# Reading a nanobody interface with a DUF465 protein

The starting design is a nanobody that sits against the helices of its target, a DUF465 domain-containing protein from Nitrospinota. Every structure and binding effect described here comes from prediction, not from laboratory measurement.

Target: MEIKKETLEKILNSDPNFERLYSEHSKLEIKIEDLNKIRFPTTGEEIEKKQHQKQKLALKDKMELILNQAK

Starting nanobody: QVQLVESGGALVQPGGSLRLSCAASGFTFSHFYTRWYRQAPGKEREWVAGMLPDDSSGSYEDSVKGRFTISRDDARNTVYLQMNSLKPEDTAVYYCNVIAGEVYWGQGTQVTVSS

Folding the sequences together gives this model.
């Protein structure tokens, strides 16, 4: 996420909707990290990881739009 | 299970100093956004300071900037709020907060600044 620290913290701490998006993004990071610990993932686990990565990217894009509008 | 436990709140005179601690279990502070909030009697809870993951510097609400310092001890998995030059306006319950998937709150620790 190529977002200025100052802008991120300002919006994160003043906008409950943005906090929710940040929290959802954090949940996906945790899920992906857990899946990364699996040595020989099943096809289902690989699909789940790719789904989380796609959702995480969508959340990142949405957050970046909000932060750019606050500039 | 994530738990946050604050400690260090006390009664101090104006101009004094305190260090608040927030000990965590169930996660590692360095991977997650950690915040201090405070709530004075009759007022809404307000953000005081925050520390982004993998960042050793903090950010501060304007009224505490230069007086308060957030820091992290990774070995003890503990976040601190060093409060210097305390004023009566700093009187509040101080809460530790983390965003680690969910948003977690500690129980709060009372800081009272009075003569």
């Amino acid at each position: 996420m190529e977002i200025k620290k100052e802008t991120l913290e300002k919006i994160l701490n003043s906008d409950p909707n943005f906090e929710r998006l940040y929290s959802e993004h954090s949940k996906l990071e945790i899920k992906i990290e857990d899946l990364n610990k699996i040595r020989f993932p099943t096809t289902g686990e690989e699909i789940e990881k790719k789904q989380h990565q796609k959702q995480k990217l969508a959340l990142k894009d949405k957050m970046e739009l909000i932060l750019n509008q606050a500039k | 299970q994530v738990q946050l436990v604050e400690s260090g709140g006390a009664l101090v005179q104006p101009g004094g100093s305190l260090r608040l601690s927030c000990a965590a279990s169930g996660f590692t502070f360095s991977h997650f956004y950690t915040r201090w909030y405070r709530q004075a009697p009759g007022k809404e809870r307000e953000w005081v300071a925050g520390m982004l993951p993998d960042d050793s510097s903090g950010s501060y609400e304007d009224s505490v900037k230069g007086r308060f310092t957030i820091s992290r001890d990774d070995a003890r998995n503990t976040v601190y709020l060093q409060m210097n030059s305390l004023k009566p306006e700093d009187t509040a319950v101080y809460y530790c907060n983390v965003i680690a998937g969910e948003v977690y709150w500690g129980q709060g620790t009372q800081v009272t600044v009075s003569s």

Numbering runs sequentially along each chain, not by an antibody scheme. From the binder's first loop, CDR1, Phe32, Tyr33 and Arg35 reach target residues between Glu9 and Ile30. CDR2 covers target Lys5, Leu8 and Glu9, while CDR3 lies along target Glu19 to Lys27.

Each design mutates the template, meaning the best binder so far, and replaces it only if predicted to do better.

## 1. Phe32Val

Phe32 in CDR1 rests on target Ile30. Should Phe32Val raise or lower predicted binding?

Lower it, most likely. Valine makes no lasting target contact, probably because it is too short.

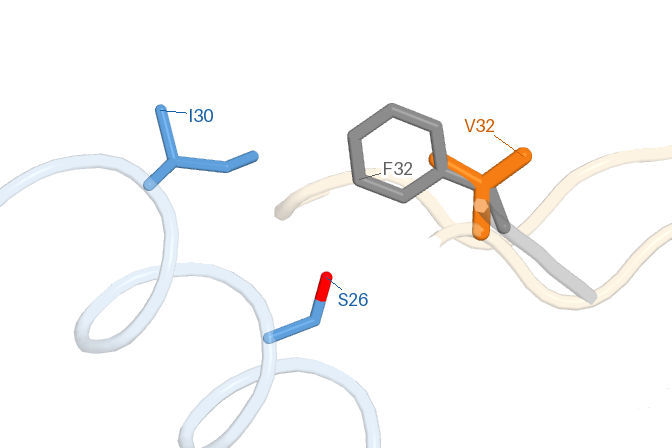
Phe32Val beside target Ser26 and Ile30, with the old side chain gray, the new one orange and target residues blue. Here and below, any dashes link polar atoms that lie close in one sampled model; a bond that most other predictions lack is treated as absent in the text.

## 2. Ile99Leu

Ile99 in CDR3 lies against target Tyr22 and Ser23. What follows from Ile99Leu?

Enhanced predicted binding, making this the template. Leucine keeps both partners and adds target Glu19, while binder His31 reaches target Ile30, although some other contacts lapse. Moving the side chain's branch outward may fit the helix better.

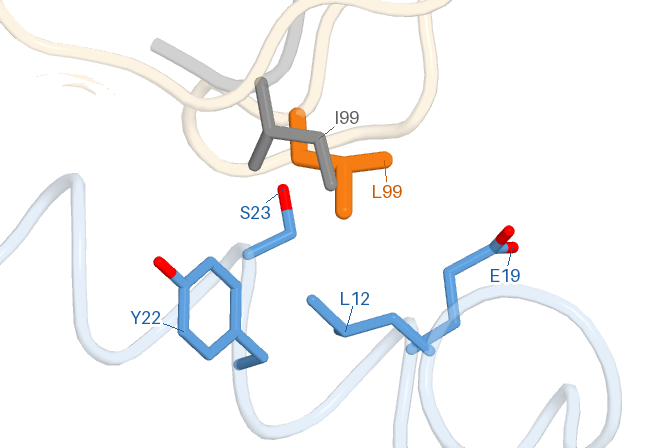
Ile99Leu with target Leu12, Glu19, Tyr22 and Ser23.

## 3. Leu52Trp and Asp54Tyr

In CDR2, Leu52 touches target Lys5, Leu8 and Glu9, while Asp54 has no regular partner. Does Leu52Trp with Asp54Tyr retain less affinity than the template?

No, it is predicted to hold more, and both mutations carry forward. Tryptophan adds target Leu12 to the old contacts, and tyrosine grazes target Ile30 and Glu33. The broad tryptophan ring may bury more nonpolar surface, but neither mutation is tested alone.

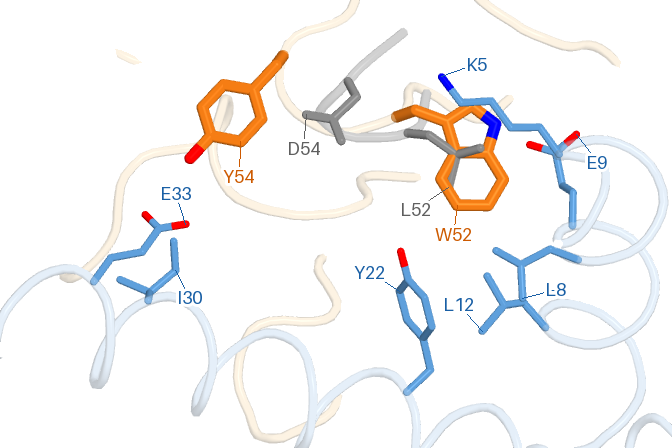
Leu52Trp and Asp54Tyr with target Lys5, Leu8, Glu9, Leu12, Tyr22, Ile30 and Glu33.

## 4. His31Arg and Ala100Leu

His31 in CDR1 touches target Ile30, and the backbone of Ala100 in CDR3 hydrogen-bonds to target Ser23. How would His31Arg with Ala100Leu change the interaction?

It is expected to weaken it. Both contacts survive, and arginine forms salt bridges with target Glu33 and Asp34. However, it also approaches the positive target Lys37, and binder Phe32 loses target Lys27. Either might offset the gains.

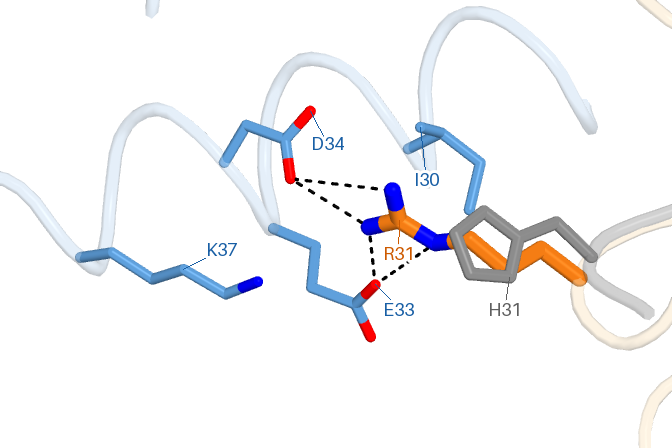
His31Arg with target Ile30, Glu33, Asp34 and Lys37.

## 5. Gly101Ser

Gly101 in CDR3 hydrogen-bonds through its backbone to target Ser23. Would Gly101Ser move binding up or down?

Far down, the prediction says. Serine leans on target Lys27 and gives up those hydrogen bonds. The loop may need glycine's smallness or flexibility to approach the helix.

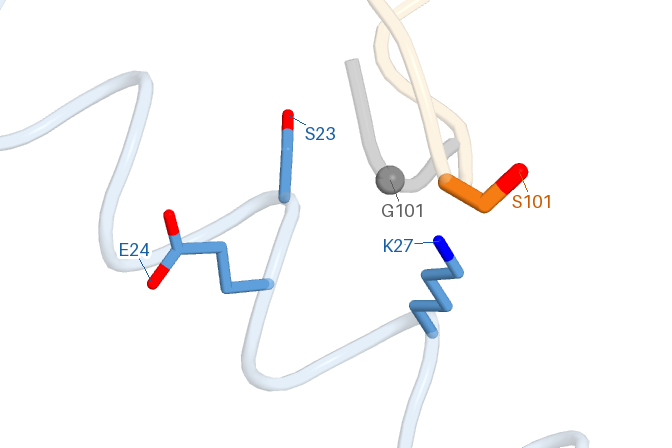
Gly101Ser with target Ser23, Glu24 and Lys27.

## 6. Tyr33Phe and Gly101Asp

Binder Tyr33 hydrogen-bonds to target Glu9 and touches target Leu12, while Gly101 holds target Ser23. What comes of Tyr33Phe with Gly101Asp?

Greatly reduced predicted binding, with no reliable placement on the target. Losing the hydroxyl, crowding the glycine site, or both could be responsible.

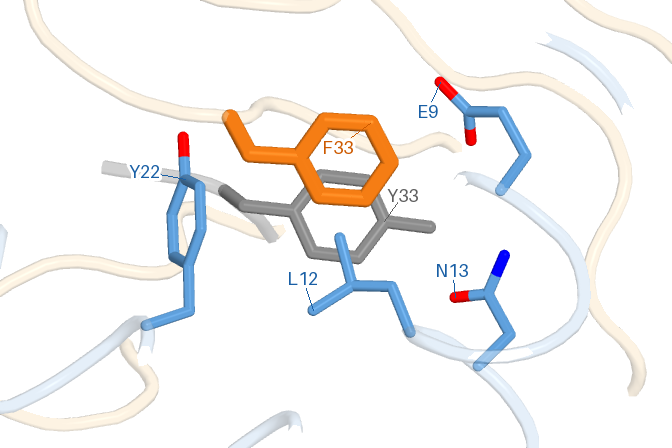
Tyr33Phe with target Glu9, Leu12, Asn13 and Tyr22.

## 7. Arg35Met

Arg35 in CDR1 makes a salt bridge with target Glu19 and a hydrogen bond to target Asn13. Does Arg35Met retain less affinity?

Yes, far less as modelled, and the binder's position becomes uncertain. Methionine is long but uncharged, and presumably replaces neither polar link.

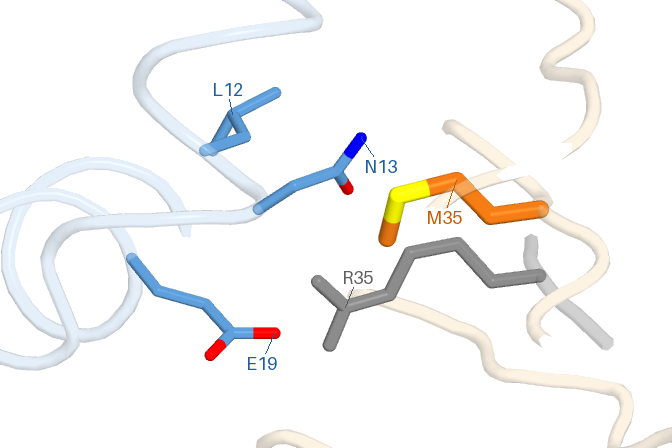
Arg35Met with target Leu12, Asn13 and Glu19.

## 8. Phe32Arg and Gly50Asn

Binder Phe32 now covers target Ser26, Lys27 and Ile30, and Gly50 in CDR2 brushes target Glu9. How would Phe32Arg with Gly50Asn affect the interaction?

It would weaken it severely in the prediction, leaving no dependable complex. Arginine might repel target Lys27, or asparagine might lack room.

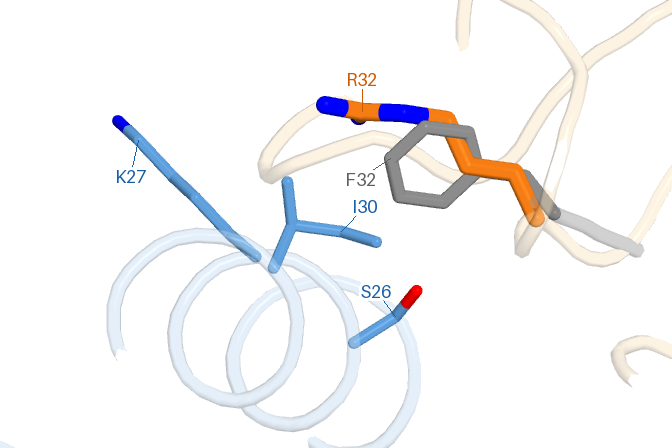
Phe32Arg with target Ser26, Lys27 and Ile30.

## 9. Leu99Asp

Binder Leu99 nestles against target Glu19, Tyr22 and Ser23. Is Leu99Asp expected to raise or lower binding?

Lower it sharply, and no convincing arrangement emerges. Burying a negative charge beside target Glu19 is probably costly.

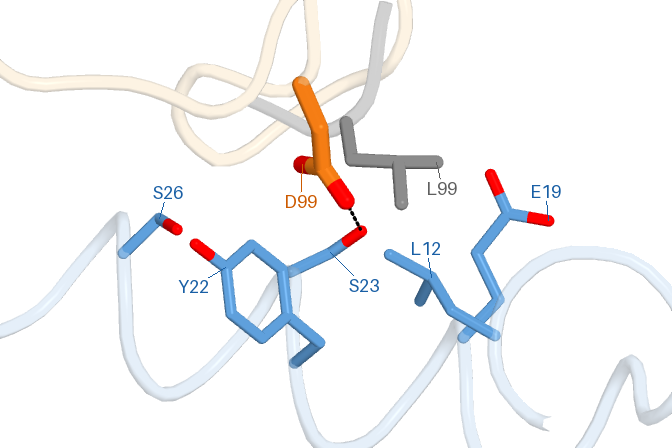
Leu99Asp with target Leu12, Glu19, Tyr22, Ser23 and Ser26.

## 10. Ala100Leu

Binder Ala100 meets target Ser23 through its backbone. What is the consequence of Ala100Leu alone?

Much reduced predicted binding. The hydrogen bond persists and new contacts appear elsewhere, though binder Phe32 again loses target Lys27. The contacts hardly explain so large a drop. Design 4 suffers less, suggesting that His31Arg partly compensates there.

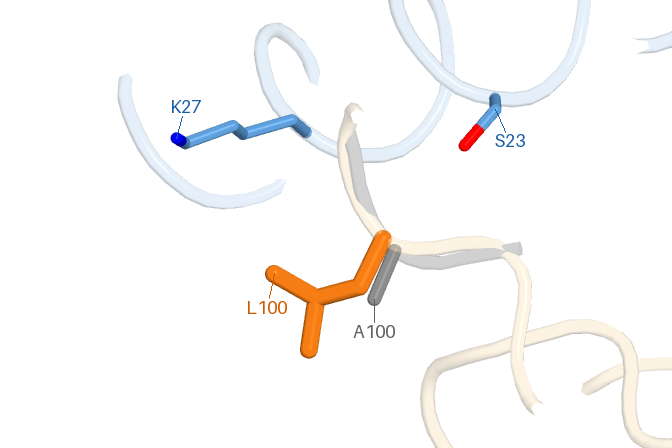
Ala100Leu with target Ser23 and Lys27.

## 11. Leu99Met

Consider binder Leu99 again, against target Glu19, Tyr22 and Ser23. Does Leu99Met hold less affinity than the template?

Yes, much less is predicted. Methionine keeps those partners and adds target Leu12, while binder Phe32 slips off target Lys27. Leucine's particular shape may matter more than extra reach.

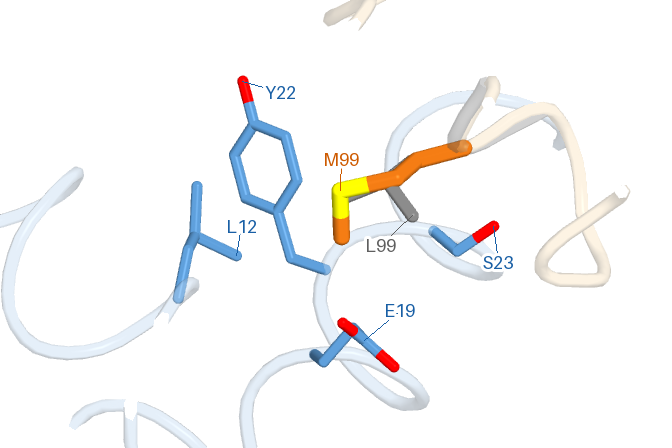
Leu99Met with target Leu12, Glu19, Tyr22 and Ser23.

## 12. Tyr33Trp and Leu99Lys

Binder Tyr33 engages target Glu9 and Leu12, and binder Leu99 covers target Glu19, Tyr22 and Ser23. What would Tyr33Trp with Leu99Lys do to the interaction?

It would greatly weaken the modelled interaction, with no trustworthy docking. A bulkier ring or a buried lysine charge could each disrupt the fit.

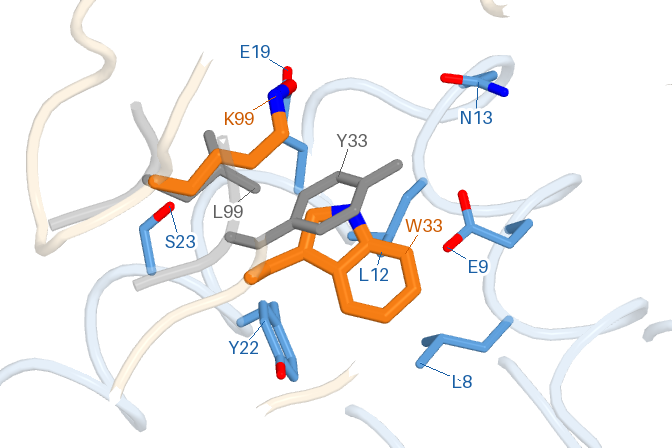
Tyr33Trp and Leu99Lys with target Leu8, Glu9, Leu12, Asn13, Glu19, Tyr22 and Ser23.

## 13. Tyr33Arg

Binder Tyr33 hydrogen-bonds to target Glu9 and rests on target Leu12. Should Tyr33Arg raise or lower binding?

Neither, as predicted binding stays about level, and the template keeps tyrosine. Arginine only skims target Glu9, Leu12 and Tyr22, while binder Leu99 gains target Leu12. Attraction to the nearby glutamate may balance the lost packing.

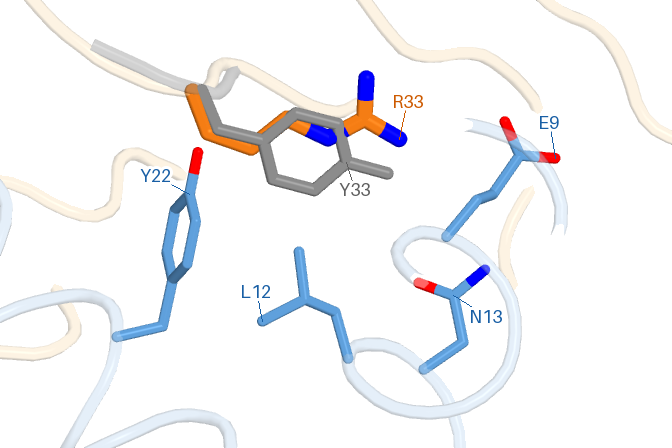
Tyr33Arg with target Glu9, Leu12, Asn13 and Tyr22.

## 14. Ser59Glu and Gly101His

Ser59 in CDR2 hydrogen-bonds to target Glu9, as binder Gly101 does to target Ser23. What results from Ser59Glu with Gly101His?

Steeply reduced predicted binding, without a clear bound position. Glutamate may repel target Glu9, and histidine may crowd CDR3, but their effects cannot be separated.

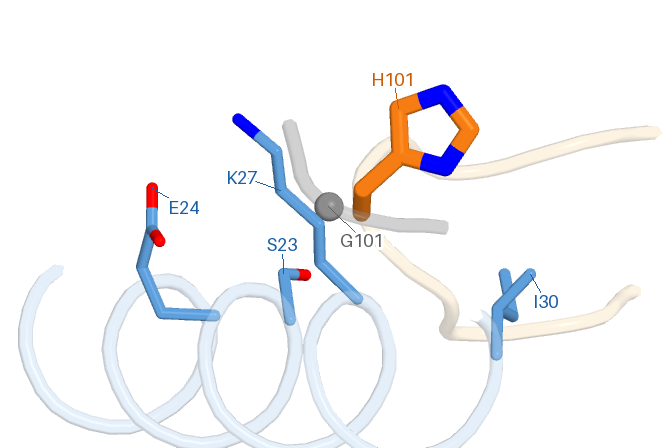
Gly101His with target Ser23, Glu24, Lys27 and Ile30.

## 15. Tyr33Asp and Asp55Leu

Binder Tyr33 contacts target Glu9 and Leu12, and Asp55 in CDR2 forms a salt bridge with target Lys5. Does Tyr33Asp with Asp55Leu retain less affinity?

Yes, computed affinity falls heavily, and the complex is poorly defined. Plausibly, aspartate repels target Glu9 while leucine forfeits the salt bridge.

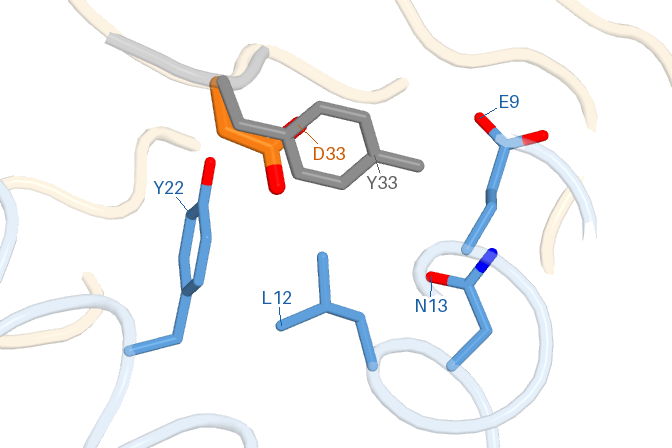
Tyr33Asp laid onto the template's pose, with target Glu9, Leu12, Asn13 and Tyr22.

## 16. Arg35Asn

Binder Arg35 links target Asn13 and Glu19. How would Arg35Asn change the interaction?

It is predicted to weaken it drastically, leaving the placement unresolved. Asparagine is polar but short and neutral. Together with methionine's result, this suggests the site needs charge as well as reach.

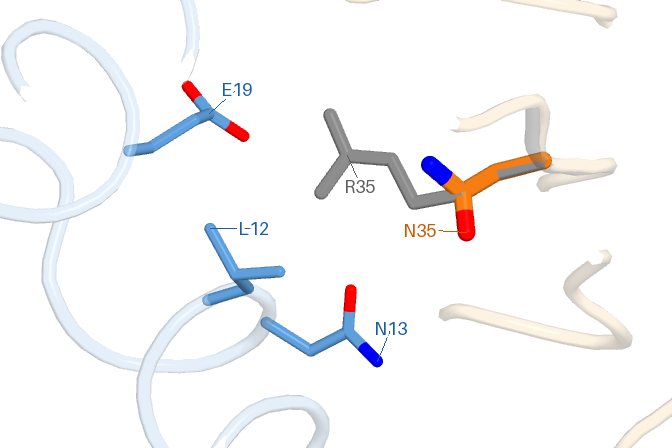
Arg35Asn laid onto the template's pose, with target Leu12, Asn13 and Glu19.

## 17. Phe32Val and Ala100Leu

Binder Phe32 spans target Ser26, Lys27 and Ile30, while binder Ala100 hydrogen-bonds to target Ser23. Would Phe32Val with Ala100Leu raise or lower predicted binding?

Lower it, by a wide margin. Valine scarcely reaches target Ile30, while leucine keeps the backbone bond and meets target Lys27. Each mutation is unfavorable alone, and added contacts elsewhere apparently cannot compensate.

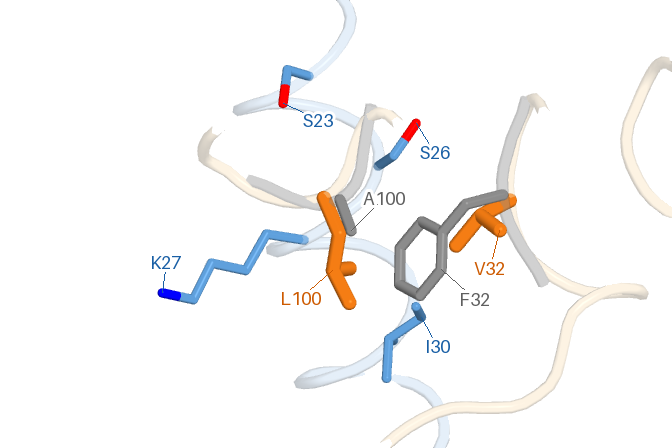
Phe32Val and Ala100Leu with target Ser23, Ser26, Lys27 and Ile30.

## What this target wants

Design 3 is the best overall. It carries Leu52Trp, Asp54Tyr and Ile99Leu, has a confidently modelled interface, and is predicted to bind better than the start.

Final nanobody: QVQLVESGGALVQPGGSLRLSCAASGFTFSHFYTRWYRQAPGKEREWVAGMWPYDSSGSYEDSVKGRFTISRDDARNTVYLQMNSLKPEDTAVYYCNVLAGEVYWGQGTQVTVSS

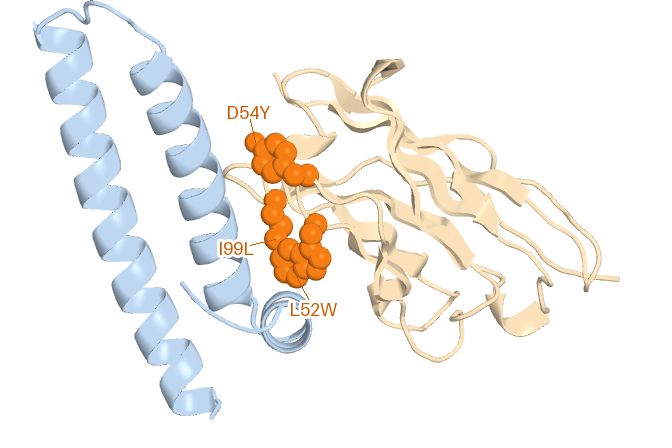
The final complex, with the target pale blue, the binder pale orange and side chains that differ from the start as orange spheres.

The predictions favor well-shaped nonpolar side chains on the binder: Leu99 against target Glu19, Tyr22 and Ser23, and Phe32 over target Ser26, Lys27 and Ile30. They also favor Trp52 near target Leu8 and Leu12, although its benefit is seen only together with Tyr54.

For polar contacts, they favor binder Arg35 paired with target Glu19, and small binder residues, Ala100 and Gly101, whose backbones bond to target Ser23. Binder position 33 accepts tyrosine or arginine.

They argue against shrinking binder position 32, neutralizing 35, enlarging 100 or 101, or replacing leucine at 99, even with methionine. Acidic side chains facing target Glu19 look unfavorable, as may those facing target Glu9, though the latter evidence comes only from paired mutations.